Student: The target is a DUF2917 domain-containing protein from Actinomycetes. What is its binding site like?

Tutor: It has aromatic and aliphatic side chains on strands, bordered by largely acidic loops. Every structure and binding outcome here is computed, with nothing measured.

Student: The target sequence is: MPLVAEDFRHPGAARLEEERGVKLKHGDGHVWLTDATELSDCADASNIAIEARTGVFCFKSDTKSGYLTLELPDTFNIWTQDRPVRATLTAEGKSTVVDAPADELTPVGESGDTGLRSALVEIRVTG

The starting minibinder, of 63 residues, is: NEERELLYEMSKKALKKNGLEDMIDEFEEFFEEVKSKELEYSDVAIAVLRKLSDFIEEKKRRQ

Modelled complex:
């Protein structure tokens, strides 16, 4: 049995769902939500900023690989620094995968190719 | 307003990366029009990002 991937429940998930409207599920412990709520506070090299209609969600990764499963409704943009990500979104019961290169903004969901209000369900750091 | 300025600057960067520098003036006019409508930031951002996506998709279709 390989031990290369760990399955951790995101700390504080119940509180964050109540306070921020994001359901944080499981990951390998290397991608987590920070306390920052503004883009200007989410510009470190290791940050991944997710914009949703409810606000800015600033994630951090301490490795060049990592993942977190979640449910963040109405996600419309991804802001990357040094960490490119592969994001999985759902809309109308269908999943789409979007690659967000490093050092870019990447429109998704309502702002992206589908034009649909979408929930972000996985963040995977790809480099 | 800091968020809107960052949105604009990063959108210009995306236009440049996609070879669409010649669309920057039209994009700026659209951005100023959206800003003038007293919308919440998320509505501004979605409108602006939708327009950016349209420019990029149109370029890909013409290639």
């Amino acid at each position: 049995m390989p031990l290369v991937a760990e399955d951790f429940r995101h700390p504080g998930a119940a509180r964050l769902e109540e306070e921020r409207g994001v359901k944080l599920k499981h990951g390998d412990g290397h991608v987590w939500l920070t306390d920052a709520t503004e883009l200007s506070d989410c510009a470190d090299a290791s940050n991944i900023a997710i914009e949703a209609r409810t606000g800015v969600f600033c994630f951090k990764s301490d490795t060049k690989s990592g993942y977190l499963t979640l449910e963040l409704p109405d996600t419309f943009n991804i802001w990357t620094q040094d960490r490119p990500v592969r994001a999985t979104l759902t809309a109308e019961g269908k999943s789409t995968v979007v690659d967000a290169p490093a050092d870019e903004l990447t429109p998704v969901g309502e702002s992206g190719d589908t034009g649909l209000r979408s929930a972000l369900v996985e963040i995977r750091v790809t480099g | 307003n800091e968020e809107r300025e960052l949105l604009y600057e990063m959108s210009k960067k995306a236009l440049k990366k996609n070879g669409l520098e010649d669309m920057i003036d039209e994009f700026e006019e659209f951005f100023e029009e959206v800003k003038s409508k007293e919308l919440e930031y998320s509505d501004v951002a979605i409108a602006v990002l939708r327009k950016l996506s349209d420019f990029i998709e149109e370029k890909k279709r013409r290639q």

Its first and third helices face the target. The first step makes Y41T and I46Y in the third. Binder Y41 hydrogen-bonds to target E51, and I46 rests against target R53, F76 and E110. What happens?

Tutor: Binding is predicted to weaken greatly, so the start remains the working design. The binder cannot be placed reliably. Threonine may be too short to reach E51, or tyrosine too bulky beside F76.

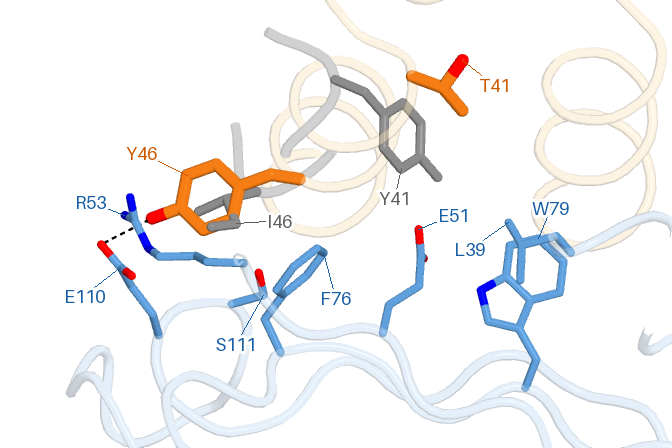
Y41T and I46Y near target E51, R53 and F76, with old side chains gray, new ones orange and target residues blue. Only one of the repeated predictions is pictured each time, with dashes for its possible hydrogen bonds; the text follows the consensus of the predictions, so the two can differ.

Student: Binder R50 hydrogen-bonds to the backbone of target G112. What about R50K?

Tutor: It is predicted to be neutral and is not kept. Lysine lies against target E110 and S111, perhaps an even trade, while binder K17 switches its salt bridge from target E104 to D103.

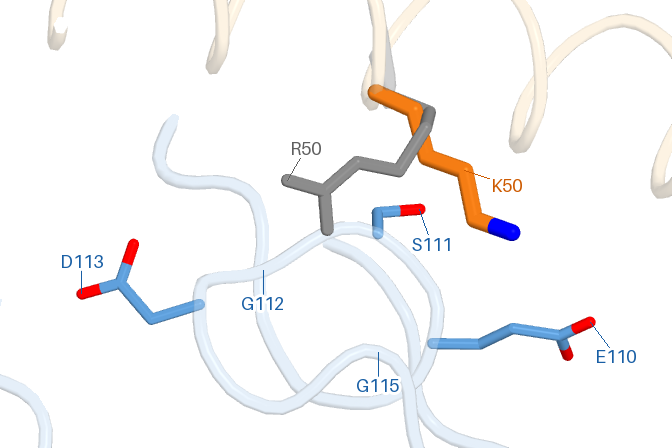
R50K beside target E110, S111 and G112.

Student: Suppose R50K comes with L49H. Binder L49 nestles among target F76, N77, L105, P107 and S111.

Tutor: That design is far less likely to bind, by the model. Histidine keeps those neighbors and hydrogen-bonds to target E51 and N77, while lysine sits as before. Since R50K alone is neutral, the likely cost is burying a polar ring where leucine fits.

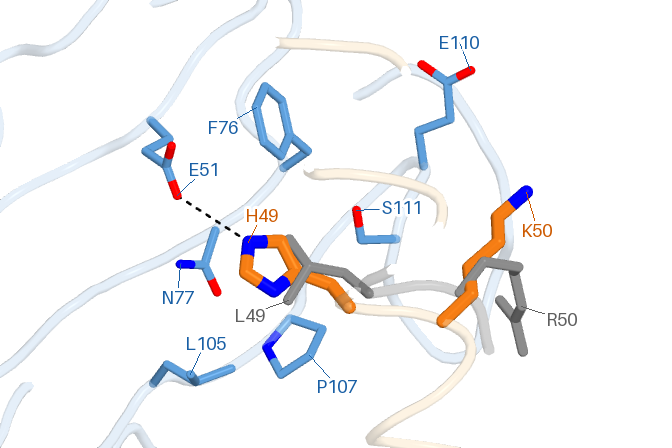
L49H and R50K among target E51, F76, N77 and S111.

Student: And L49K at that same spot, with S11M in the first helix, where serine grazes target L105?

Tutor: The pair is predicted to be strongly deleterious. No dependable bound arrangement emerges. A charge in leucine's largely nonpolar niche is a plausible cause, though S11M may contribute.

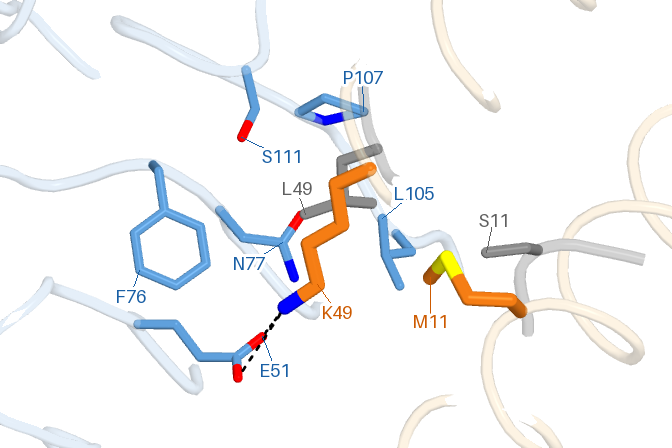
L49K and S11M with target F76, L105 and P107.

Student: Binder S53, in the third helix, hydrogen-bonds to the backbone of target S111. What does S53N do?

Tutor: It is predicted to strengthen binding, and it joins the working design. Asparagine hydrogen-bonds to target D113 instead, so its longer amide side chain probably reaches a better partner in this loop.

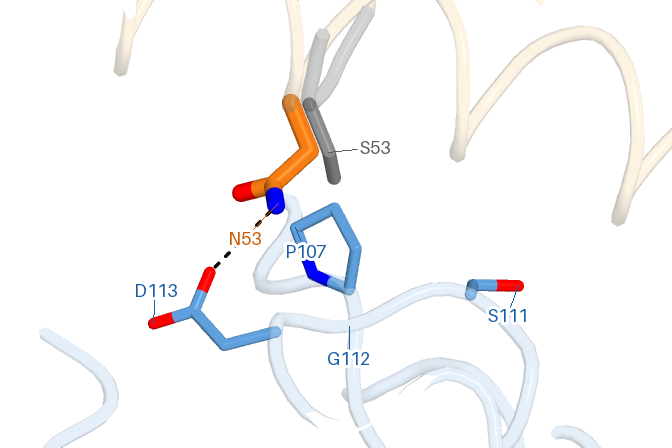
S53N beside target S111, G112 and D113.

Student: Next come K13I and A14T in the first helix. Binder K13 forms a salt bridge with target D103, and A14 has no consistent contact.

Tutor: The predicted benefit is large, and both are carried forward. Isoleucine only brushes D103, but threonine meets target E104 and hydrogen-bonds to the backbone of L105. Binder L52 also settles against L105, while K17 loses its bond to the D103 backbone. Threonine may anchor the helix to the strand, but neither mutation is tested alone.

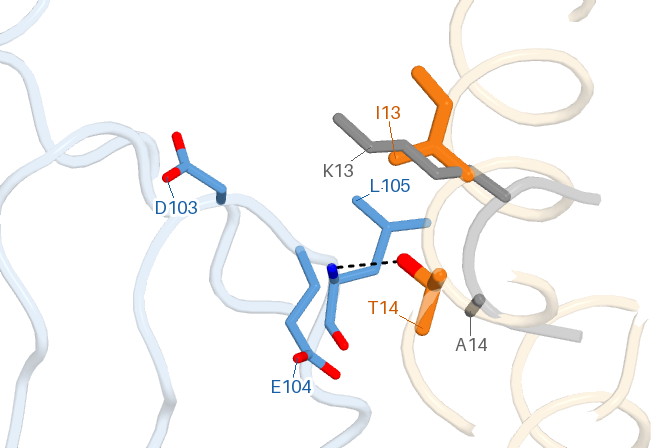
K13I and A14T facing target D103, E104 and L105.

Student: What of E2K with L49I? Binder E2 skims target S40, and L49 now touches target F76, N77, P107 and S111.

Tutor: Binding is predicted to weaken, so both are dropped. Lysine leans on S40 and isoleucine keeps leucine's neighbors, but binder Y41 and S42 lose packing against target E51, R53 and F76. The third helix may sit differently.

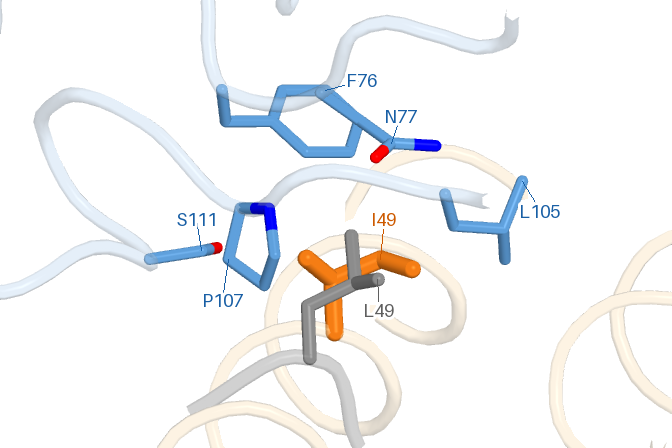
L49I among target F76, N77, P107 and S111.

Student: Then T14W and D43Y? Binder T14 touches target E104 and bonds to the L105 backbone, while D43 makes a salt bridge with target R53.

Tutor: By the model, this version is much less likely to bind. Tryptophan touches E104 and L105 without the hydrogen bond, and tyrosine hardly reaches R53. Binder K17 and N18 also lose hydrogen bonds to target A102 and E104, suggesting that the large ring disturbs nearby polar contacts, though D43Y may share the blame.

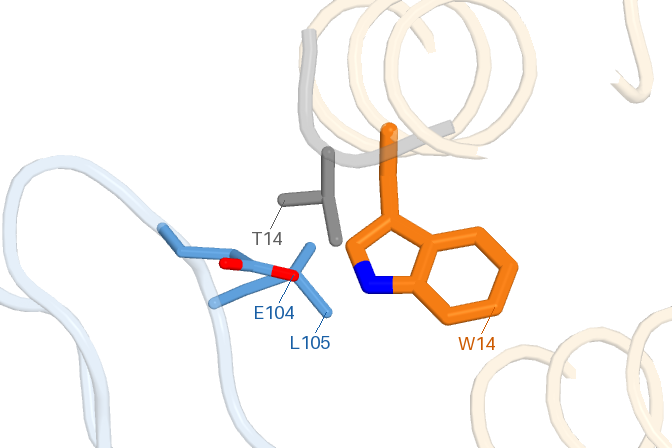
T14W against target E104 and L105.

Student: L49I returns in the same niche, now with S42T. Binder S42 lies against target R53 and F76.

Tutor: Predicted binding is essentially unchanged, and neither is kept. Isoleucine again holds leucine's contacts, threonine touches only R53, and binder D43 loses its salt bridge. Isoleucine thus seems tolerable, which casts suspicion on E2K in the earlier pairing without proving it responsible.

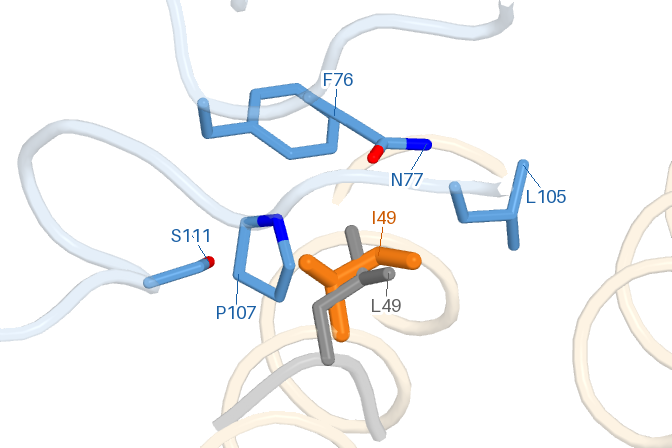
L49I with target F76, N77 and P107.

Student: How about E3D with R50K? Binder E3 grazes target L39, and R50 now bonds to the backbone of target E110 and touches S111.

Tutor: Together they are predicted to be neutral, leaving the working design as it is. Aspartate contacts L39 but sits near the like charge of target E38. Lysine lies along E110 and S111 without the hydrogen bond, which appears dispensable.

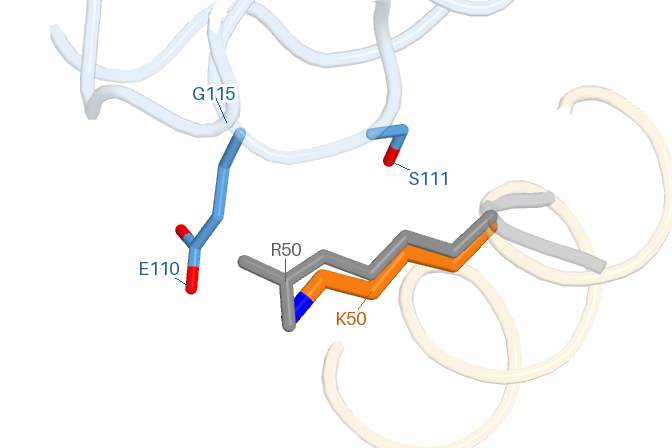
R50K near target E110, S111 and G115.

Student: And E3D alone, at that glancing contact with target L39?

Tutor: Again the prediction hardly moves, and the mutation is set aside. Aspartate only skims L39, so either acid probably contributes little.

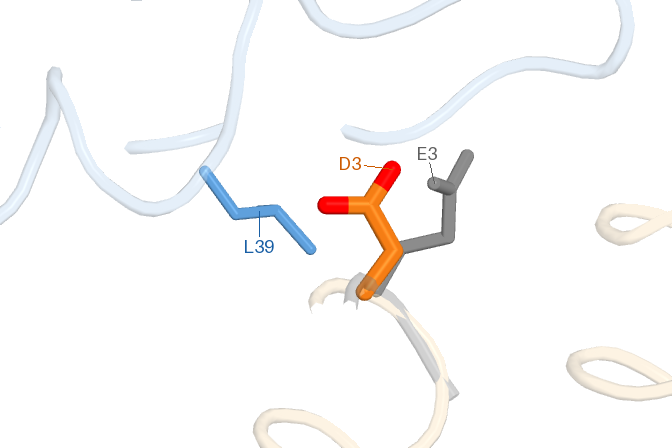
E3D beside target L39.

Student: Binder I46 sits against target R53, F76 and E110. What does I46W bring?

Tutor: A large predicted loss of binding. Tryptophan retains F76 and E110 but loses R53, and binder Y41 and S42 lose packing too. The ring probably crowds its neighbors away from the target, which also fits the step containing I46Y.

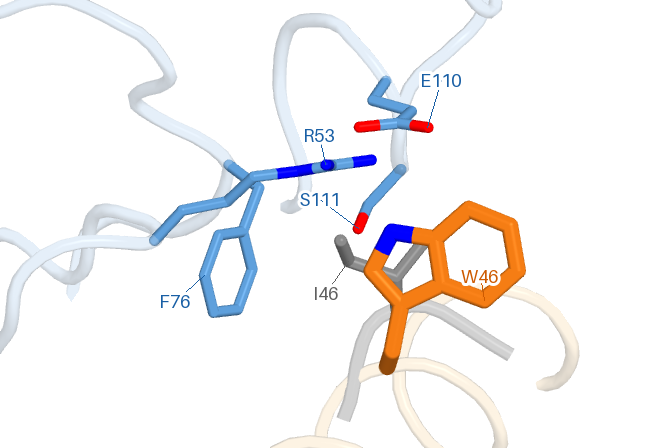
I46W among target R53, F76 and E110.

Student: What about E3L with L7S? Binder E3 lightly touches target L39, and L7 is just within reach of target W79 and L105.

Tutor: These mutations are predicted to weaken binding sharply. The new leucine rests on L39 and serine only grazes L105, while binder N18 loses its bond to target E104 and L52 loses L105. Perhaps L7 supports the binder's helical packing, but the two effects cannot be separated.

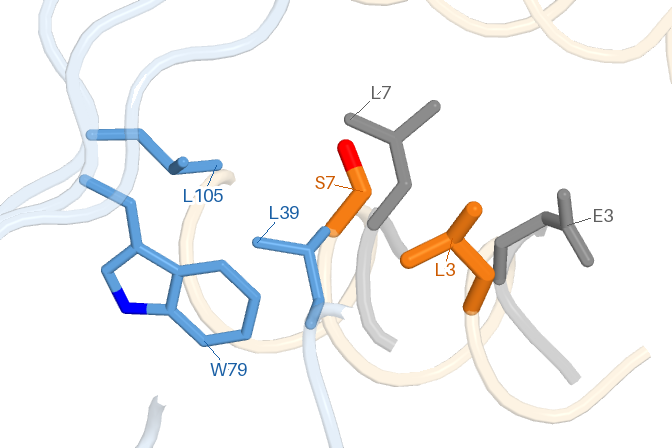
E3L and L7S near target L39, W79 and L105.

Student: R50M replaces the arginine that bonds to the backbone of target E110 and touches S111. Does that matter?

Tutor: The design is about as likely to bind, by the model, and arginine stays. Methionine still touches S111, suggesting that positive charge is unnecessary here.

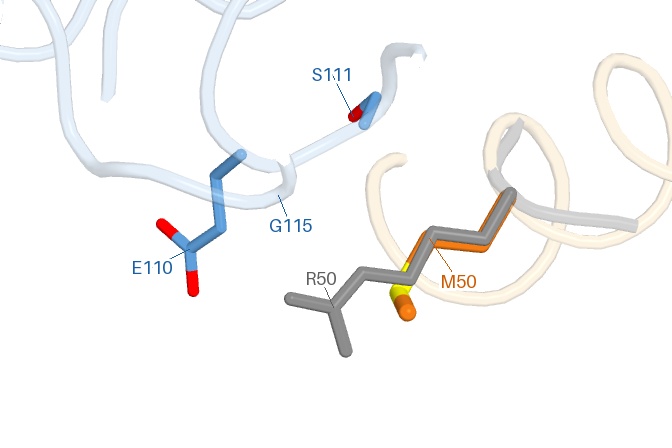
R50M beside target E110 and S111.

Student: Binder M10 lies across target W79, E104 and L105. How does M10H fare?

Tutor: It comes out neutral in the prediction and is not adopted. Histidine keeps W79 and L105, while binder K17 picks up contact with E104. The ring seems to cover this surface about as well as methionine.

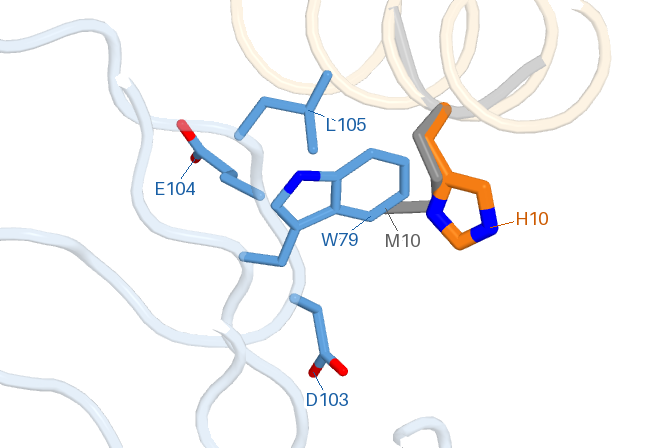
M10H facing target W79, E104 and L105.

Student: And L6F with K17M? Binder L6 touches target L39, S40 and W79, while K17 bonds to the backbone of target A102 and touches D103.

Tutor: The model makes binding far less likely. Phenylalanine keeps L39 and W79 but loses S40, and methionine touches target E104 with no hydrogen bond. Extra bulk at position 6, the loss of lysine beside an acidic loop, or both could be responsible.

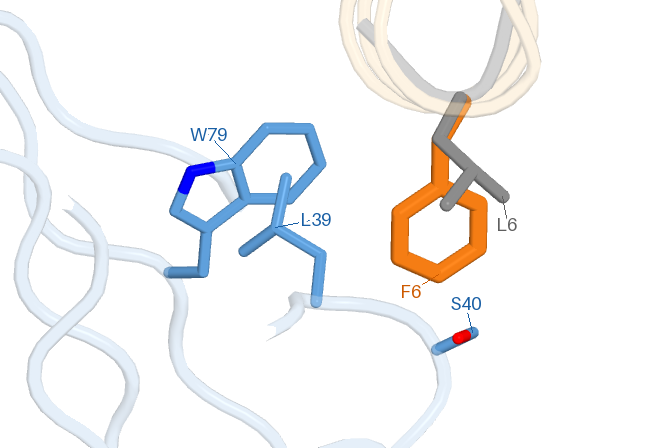
L6F among target L39, S40 and W79.

Student: Which design is best overall?

Tutor: The one carrying K13I, A14T and S53N, which is far more likely to bind than the start, by the model, and has a confidently predicted interface. Its sequence is: NEERELLYEMSKITLKKNGLEDMIDEFEEFFEEVKSKELEYSDVAIAVLRKLNDFIEEKKRRQ

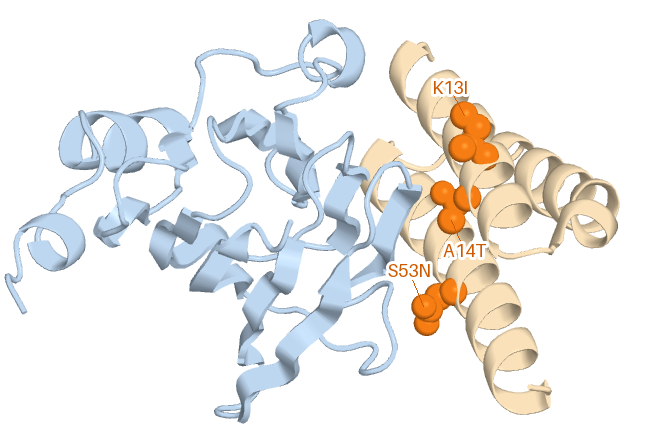
The final complex, with the target pale blue, the binder pale orange and the side chains changed by K13I, A14T and S53N as orange spheres.

Student: So what does this target want from a binder?

Tutor: The predictions favor a nonpolar center of moderately sized side chains: binder L6 and M10 against target W79, and I46 and L49 around target F76. Around it they favor hydrogen-bonding residues, with binder N53 reaching target D113, T14 (introduced with I13) meeting the L105 backbone, and K17, N18 and Y41 engaging target A102, E104 and E51.

They tolerate lysine or methionine at binder position 50, histidine at 10 and aspartate at 3. They disfavor large aromatics at 46 and polar or charged residues at 49. Paired mutations also suggest caution about enlarging 6 or 14, shrinking 7 or 41, or removing the lysine at 17.